Interviewer: The target is an archaeal 16S rRNA aminocarboxypropyltransferase: MKLYAYRVGEDDPKKCTSMVLKRHGLLLILRRMSEIPKRSLVLNPESVTLLMPSDRVFAERYGLTVIDSSWKRSNRIFHVIKRGLHRKLPPLVAVNPINYGRIGFLSSAEALAAALYILGYPSEAEELLSKFKWGPNFLKVNRNALEEYRSSF

The starting antibody Fv, numbered sequentially along each chain, is: VH: QVQLVQSGAEVKKPGSSVKVSCKASGYNVISGPLSWVRQAPGQGLEYLGYIMTSTGMTNYNEKFKGRVTITADKSTSTAYMELSSLRSEDTAVYYCARKFREEGSSSHILVWGQGTMVTVSS VL: DVVMTQSPLSLPVTLGQPASISCRSSQSLVRPDGENALNWFQQRPGQSPRRLIYKASNRDSGVPDRFSGSGSGTDFTLKISRVEAEDVGVYYCMQSLELLLTFGQGTKLEIK

Where do they meet?

Designer: The heavy chain faces the target's N144 to S152 helix, including acidic E147 and E148, and reaches target P91. The light chain covers target L50, S54, F58 and F153. All structures and outcomes here are computed predictions, not laboratory measurements.

Interviewer: Light-chain P32 rests against target S54 and F58. If P32H were made, would binding suffer?

Designer: Yes, predicted binding would suffer badly. No reliable pose emerges, perhaps because a rigid aromatic ring fits poorly where compact proline sits.

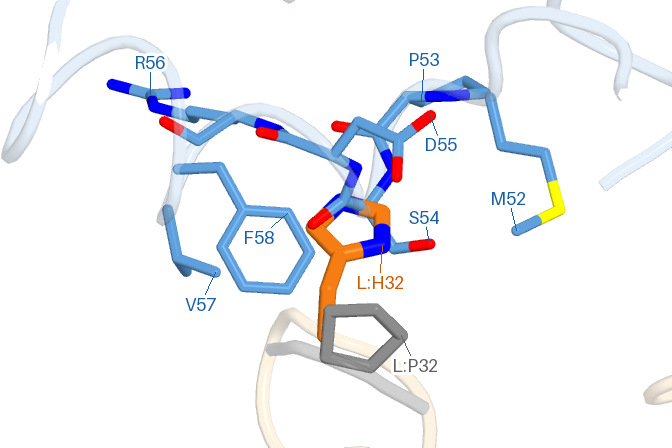
Light-chain P32H is overlaid on the earlier pose near target S54 and F58, with the old side chain gray, the new one orange and target residues blue. Only one of the repeated predictions is pictured each time, with dashes for its possible hydrogen bonds; the description keeps to bonds found in a majority of the models.

Interviewer: Heavy-chain S54 touches target A145 and hydrogen-bonds to E148, while heavy-chain M57 meets target P91. Quick check on S54R/M57F: gain, loss or wash?

Designer: A large predicted loss, with no dependable placement. Either bulkier side chain could crowd the interface, but this trial cannot separate them.

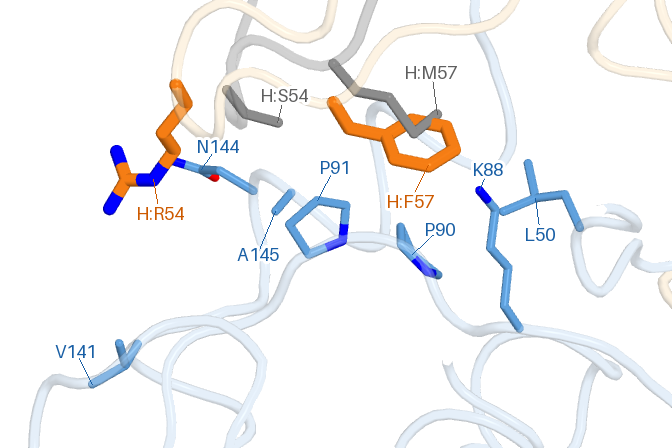
Heavy-chain S54R/M57F is shown with target P90, P91, N144 and A145.

Interviewer: Back at the proline beside target S54 and F58, what does light-chain P32Y do to binding?

Designer: It sharply weakens predicted binding and leaves the pose uncertain. As with histidine, a nearby phenylalanine seems insufficient to make an aromatic ring welcome.

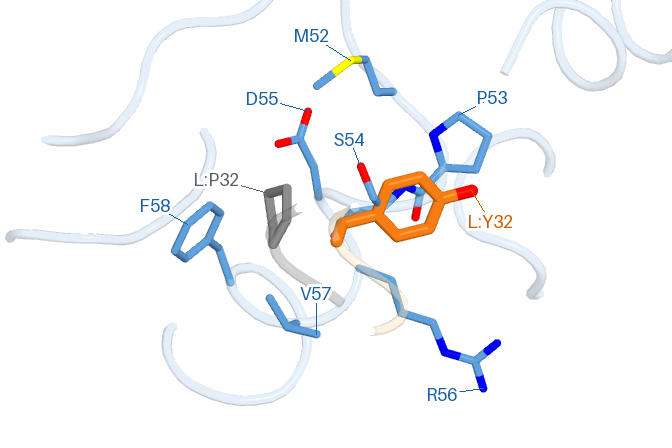
Light-chain P32Y is overlaid on the earlier pose near target S54, D55 and F58.

Interviewer: Heavy-chain M52 lies against target Y149, and heavy-chain R101 forms a salt bridge with target E147. Assume M52R/R101N is introduced. Is binding predicted to drop?

Designer: Yes, steeply, and no trustworthy complex forms. Putting charge into a hydrophobic contact and removing a charge pair are both plausible causes.

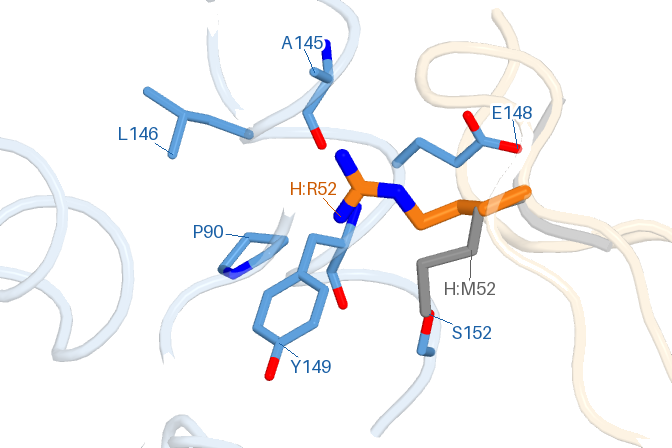
Heavy-chain M52R is overlaid on the earlier pose near target E148 and Y149.

Interviewer: Heavy-chain H108 grazes target S151, and light-chain D33 touches target S54. With H108G/D33N, would binding suffer?

Designer: No, it is expected to hold steady, so the start remains the working design. Light-chain N33 keeps the contact, suggesting the charge is dispensable, while heavy-chain G108 has no lasting partner. Heavy-chain R101 gains a hydrogen bond to target S151 but nears the like-charged R150. Target F153 trades light-chain L99 for heavy-chain L110.

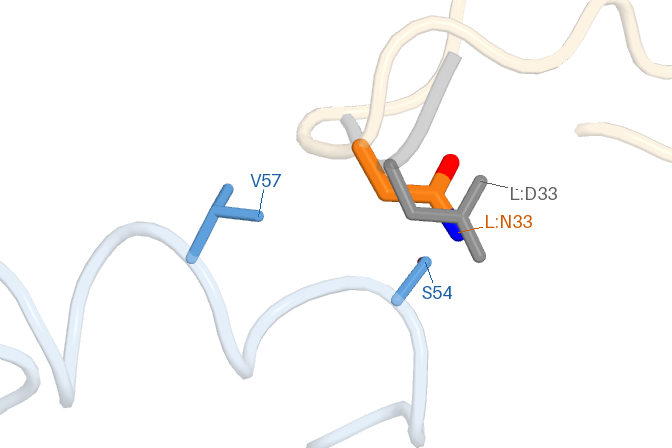
Light-chain D33N is shown with target S54 and V57.

Interviewer: Heavy-chain M52 meets target Y149, and light-chain P32 meets target S54 and F58. Is M52P/P32L a gain, loss or wash?

Designer: A large computed loss, without a settled pose. Proline may distort the heavy-chain loop and cannot match methionine's reach, though neither replacement is isolated.

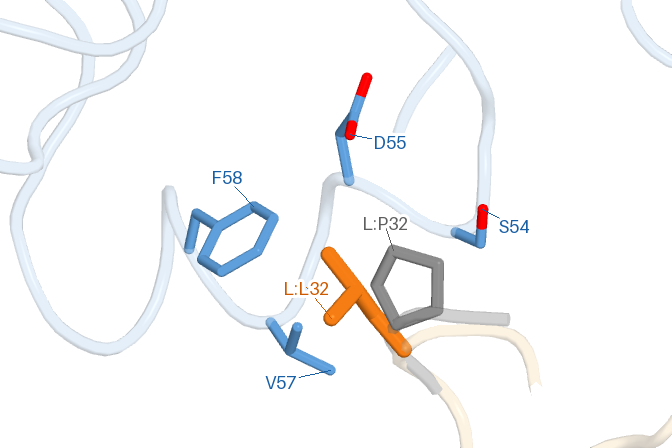
Light-chain P32L is overlaid on the earlier pose near target S54 and F58.

Interviewer: Heavy-chain I30 and M52 touch target E147 and Y149, respectively. What does I30V/M52I do?

Designer: It greatly weakens modelled binding, and the placement is unreliable. Both replacements stay hydrophobic, so shape may matter: valine is shorter than isoleucine, and isoleucine branches where methionine is slender.

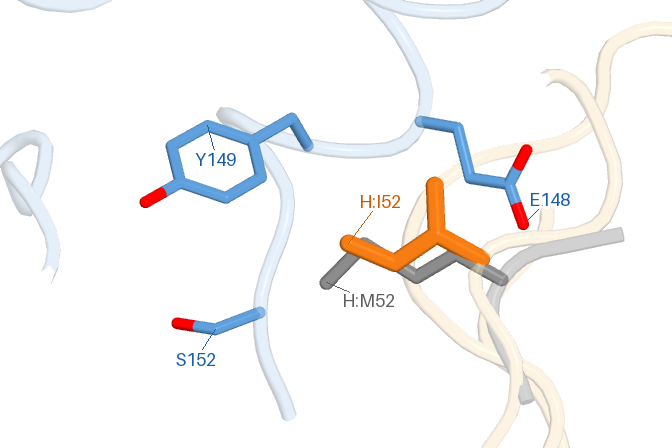
Heavy-chain M52I is shown with target E148, Y149 and S152.

Interviewer: Heavy-chain I51 brushes target E148, while light-chain L99 nestles against target L50, S152 and F153. Assuming I51N/L99I, is binding predicted to drop?

Designer: Yes, it is predicted to drop. Light-chain I99 loses target S152, and heavy-chain N51 makes no stable contact, although heavy-chain M57 picks up target P90. Altered branching or poorer support for the heavy-chain loop could be responsible.

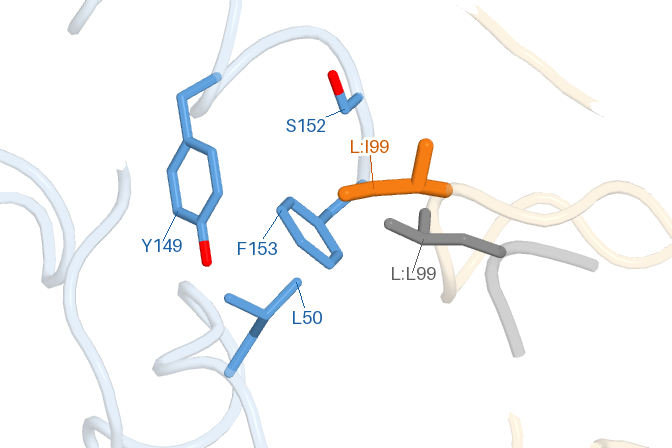
Light-chain L99I is shown with target L50, S152 and F153.

Interviewer: Heavy-chain G32 skims target E148 and S151, and light-chain P32 sits on target S54 and F58. If G32D/P32I were made, would binding suffer?

Designer: Yes, severely in the prediction, which offers no credible pose. Aspartate might be cramped or repelled by target E148, and isoleucine may contribute too.

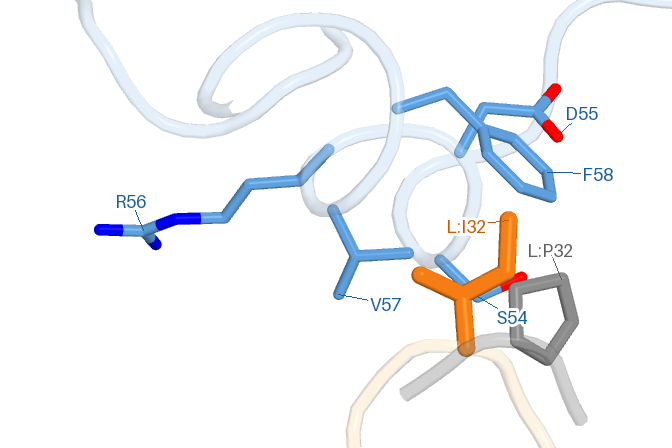
Light-chain P32I is overlaid on the earlier pose near target S54 and F58.

Interviewer: Heavy-chain S54 touches target A145 and bonds to E148 through both backbone and side chain. Light-chain P32 still meets target S54 and F58. Quick check on S54A/P32L: gain, loss or wash?

Designer: A predicted gain, and this becomes the working design. Heavy-chain A54 keeps the backbone bond and fits against target N144 and A145, so the hydroxyl seems unnecessary. Light-chain L32 reaches target D55, F58 and L85, and light-chain D33 adds a backbone bond to target S54, while heavy-chain I30 leaves target E147. Neither replacement earns sole credit, but tolerance of leucine points toward heavy-chain M52P in the earlier loss.

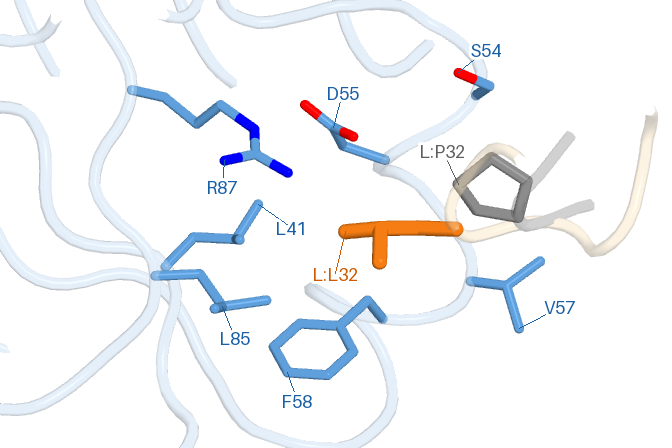
Light-chain P32L is shown with target D55, F58 and L85.

Interviewer: Heavy-chain M52 leans on target Y149, and light-chain L99 now on target L50 and F153. What does M52E/L99Y do?

Designer: It weakens predicted binding drastically, leaving no convincing arrangement. Burying glutamate may be costly, or tyrosine may overfill leucine's space.

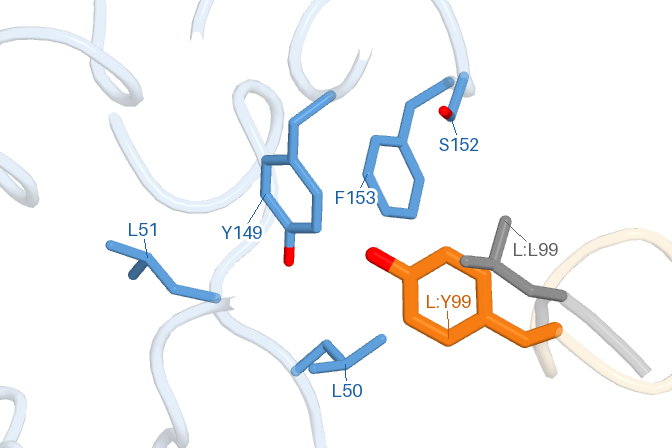
Light-chain L99Y is overlaid on the earlier pose near target L50 and F153.

Interviewer: Light-chain L32 touches target D55, F58 and L85, while light-chain L101 has no consistent target contact. Assume L32P/L101R is introduced. Is binding predicted to drop?

Designer: No, it is predicted to rise, and both enter the working design. The restored proline returns to target S54 and F58. Light-chain R101 hydrogen-bonds to the backbone of target S152, and heavy-chain K99 to that of target S151. Target S54 loses its packing with light-chain R31 and its backbone bond with light-chain D33. Arginine's long reach as a hydrogen-bond donor plausibly helps, though proline's share is unknown.

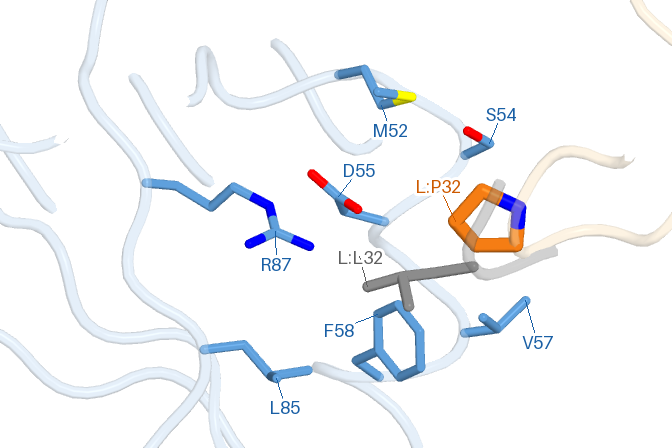
Light-chain L32P is shown with target S54, D55, F58 and L85.

Interviewer: The backbone of heavy-chain G32 now bonds to target S151, and light-chain D33 rests on target S54. Would binding suffer with G32Y/D33S?

Designer: Yes, computed binding would suffer greatly, with the pose unresolved. Tyrosine may not fit where glycine approaches so closely, but serine cannot be cleared of blame.

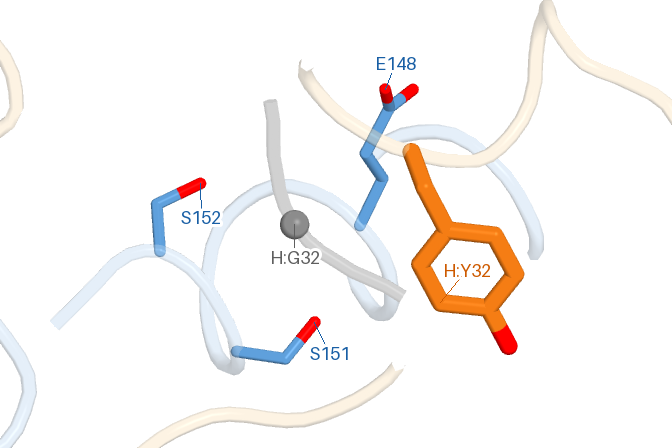
Heavy-chain G32Y is overlaid on the earlier pose near target E148, S151 and S152.

Interviewer: Light-chain R31 lies against target F153 and hydrogen-bonds to its backbone. R31K: gain, loss or wash?

Designer: A predicted loss. Lysine only grazes target S54 and F153. Since the charge is unchanged, arginine's longer reach and broad hydrogen-bonding group probably matter.

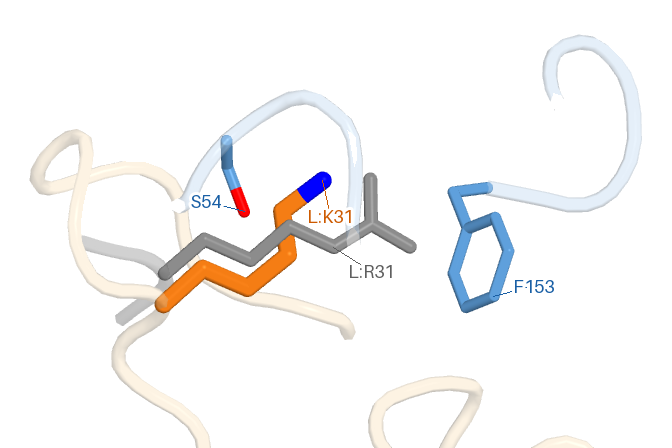
Light-chain R31K is shown with target S54 and F153.

Interviewer: Heavy-chain P33 presses against target S152. What does P33A do to binding?

Designer: It greatly strengthens predicted binding and joins the working design. Alanine forms a backbone hydrogen bond to target S152, plausibly using the amide hydrogen that proline lacks. Heavy-chain K99 also bonds to the backbone of target F153, heavy-chain H108 bonds to target S151, and heavy-chain R101 regains its salt bridge with target E147.

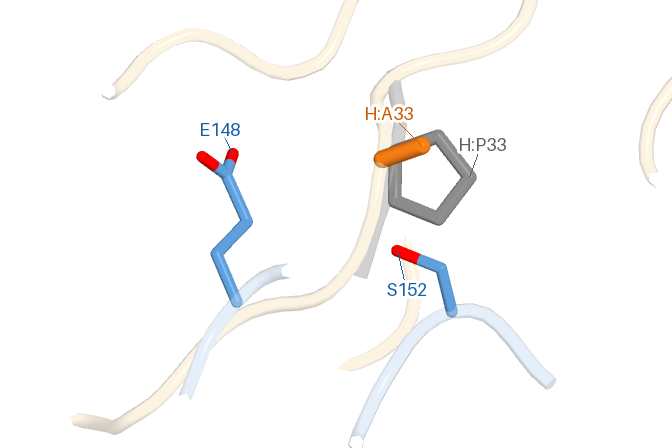
Heavy-chain P33A is shown with target E148 and S152.

Interviewer: Heavy-chain M52 contacts target Y149, while heavy-chain A54 touches target A145 and bonds to E148. Assuming M52Y/A54K, is binding predicted to drop?

Designer: Yes, by a lot, with no reliable docking. Both side chains grow, so either might push the loop off the helix.

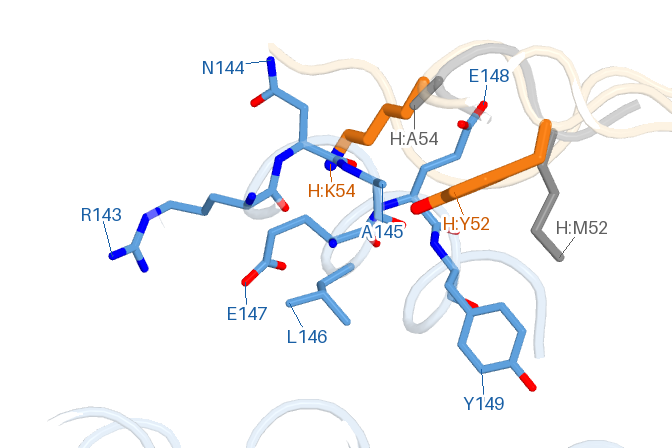
Heavy-chain M52Y/A54K is overlaid on the earlier pose near target A145, E148 and Y149.

Interviewer: Light-chain L99 now sits against target S152 and F153. If L99N were made, would binding suffer?

Designer: Yes, modelled binding would suffer. Asparagine keeps only target F153. Heavy-chain M52 gains contact there too, but heavy-chain K99 loses its bonds to target S151 and F153, and light-chain P32 loses contact with target M52. Leucine's hydrophobic shape may keep this end of the target seated.

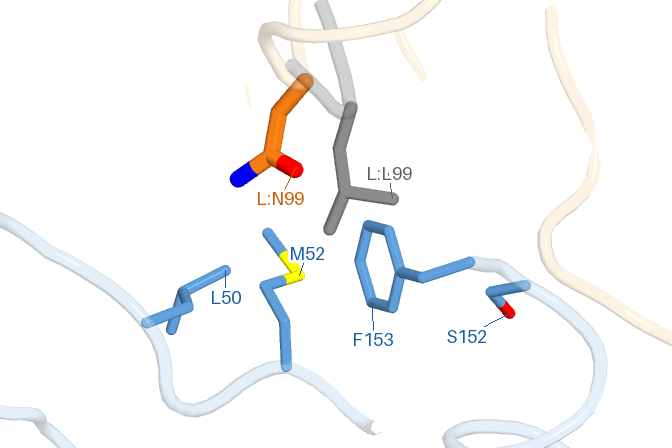
Light-chain L99N is shown with target L50, M52, S152 and F153.

Interviewer: Which design ranks best overall?

Designer: The one carrying heavy-chain P33A/S54A and light-chain L101R, with a confident pose and predicted binding far better than the start's: VH: QVQLVQSGAEVKKPGSSVKVSCKASGYNVISGALSWVRQAPGQGLEYLGYIMTATGMTNYNEKFKGRVTITADKSTSTAYMELSSLRSEDTAVYYCARKFREEGSSSHILVWGQGTMVTVSS VL: DVVMTQSPLSLPVTLGQPASISCRSSQSLVRPDGENALNWFQQRPGQSPRRLIYKASNRDSGVPDRFSGSGSGTDFTLKISRVEAEDVGVYYCMQSLELLRTFGQGTKLEIK

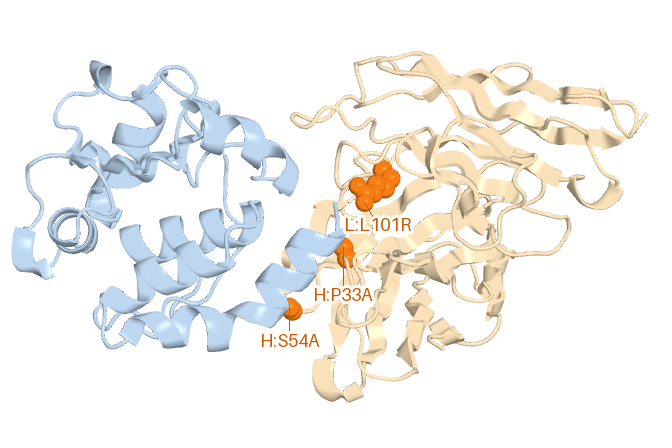
The whole final complex shows the target in pale blue and the binder in pale orange, with side chains that differ from the start as orange spheres.

Interviewer: So what does this target want from a binder?

Designer: The predictions favor small residues close to the target helix: heavy-chain G32, A33 with its backbone free to bond to target S152, and A54 beside target A145. They favor heavy-chain R98 and R101 opposite target E148 and E147, with heavy-chain T53 also bonding to target E148. The target backbone from S151 to F153 suits long hydrogen-bond donors, namely heavy-chain K99 and light-chain R31 and R101. Hydrophobic contact comes from heavy-chain M52 and M57 on target Y149, light-chain L99 on target F153, and light-chain P32 on target F58.

They disfavor aromatic rings at light-chain 32, lysine at light-chain 31 and asparagine at light-chain 99. Replacing heavy-chain G32 or M52, or putting long basic side chains at heavy-chain 54, also looks risky, though that evidence comes only from paired replacements.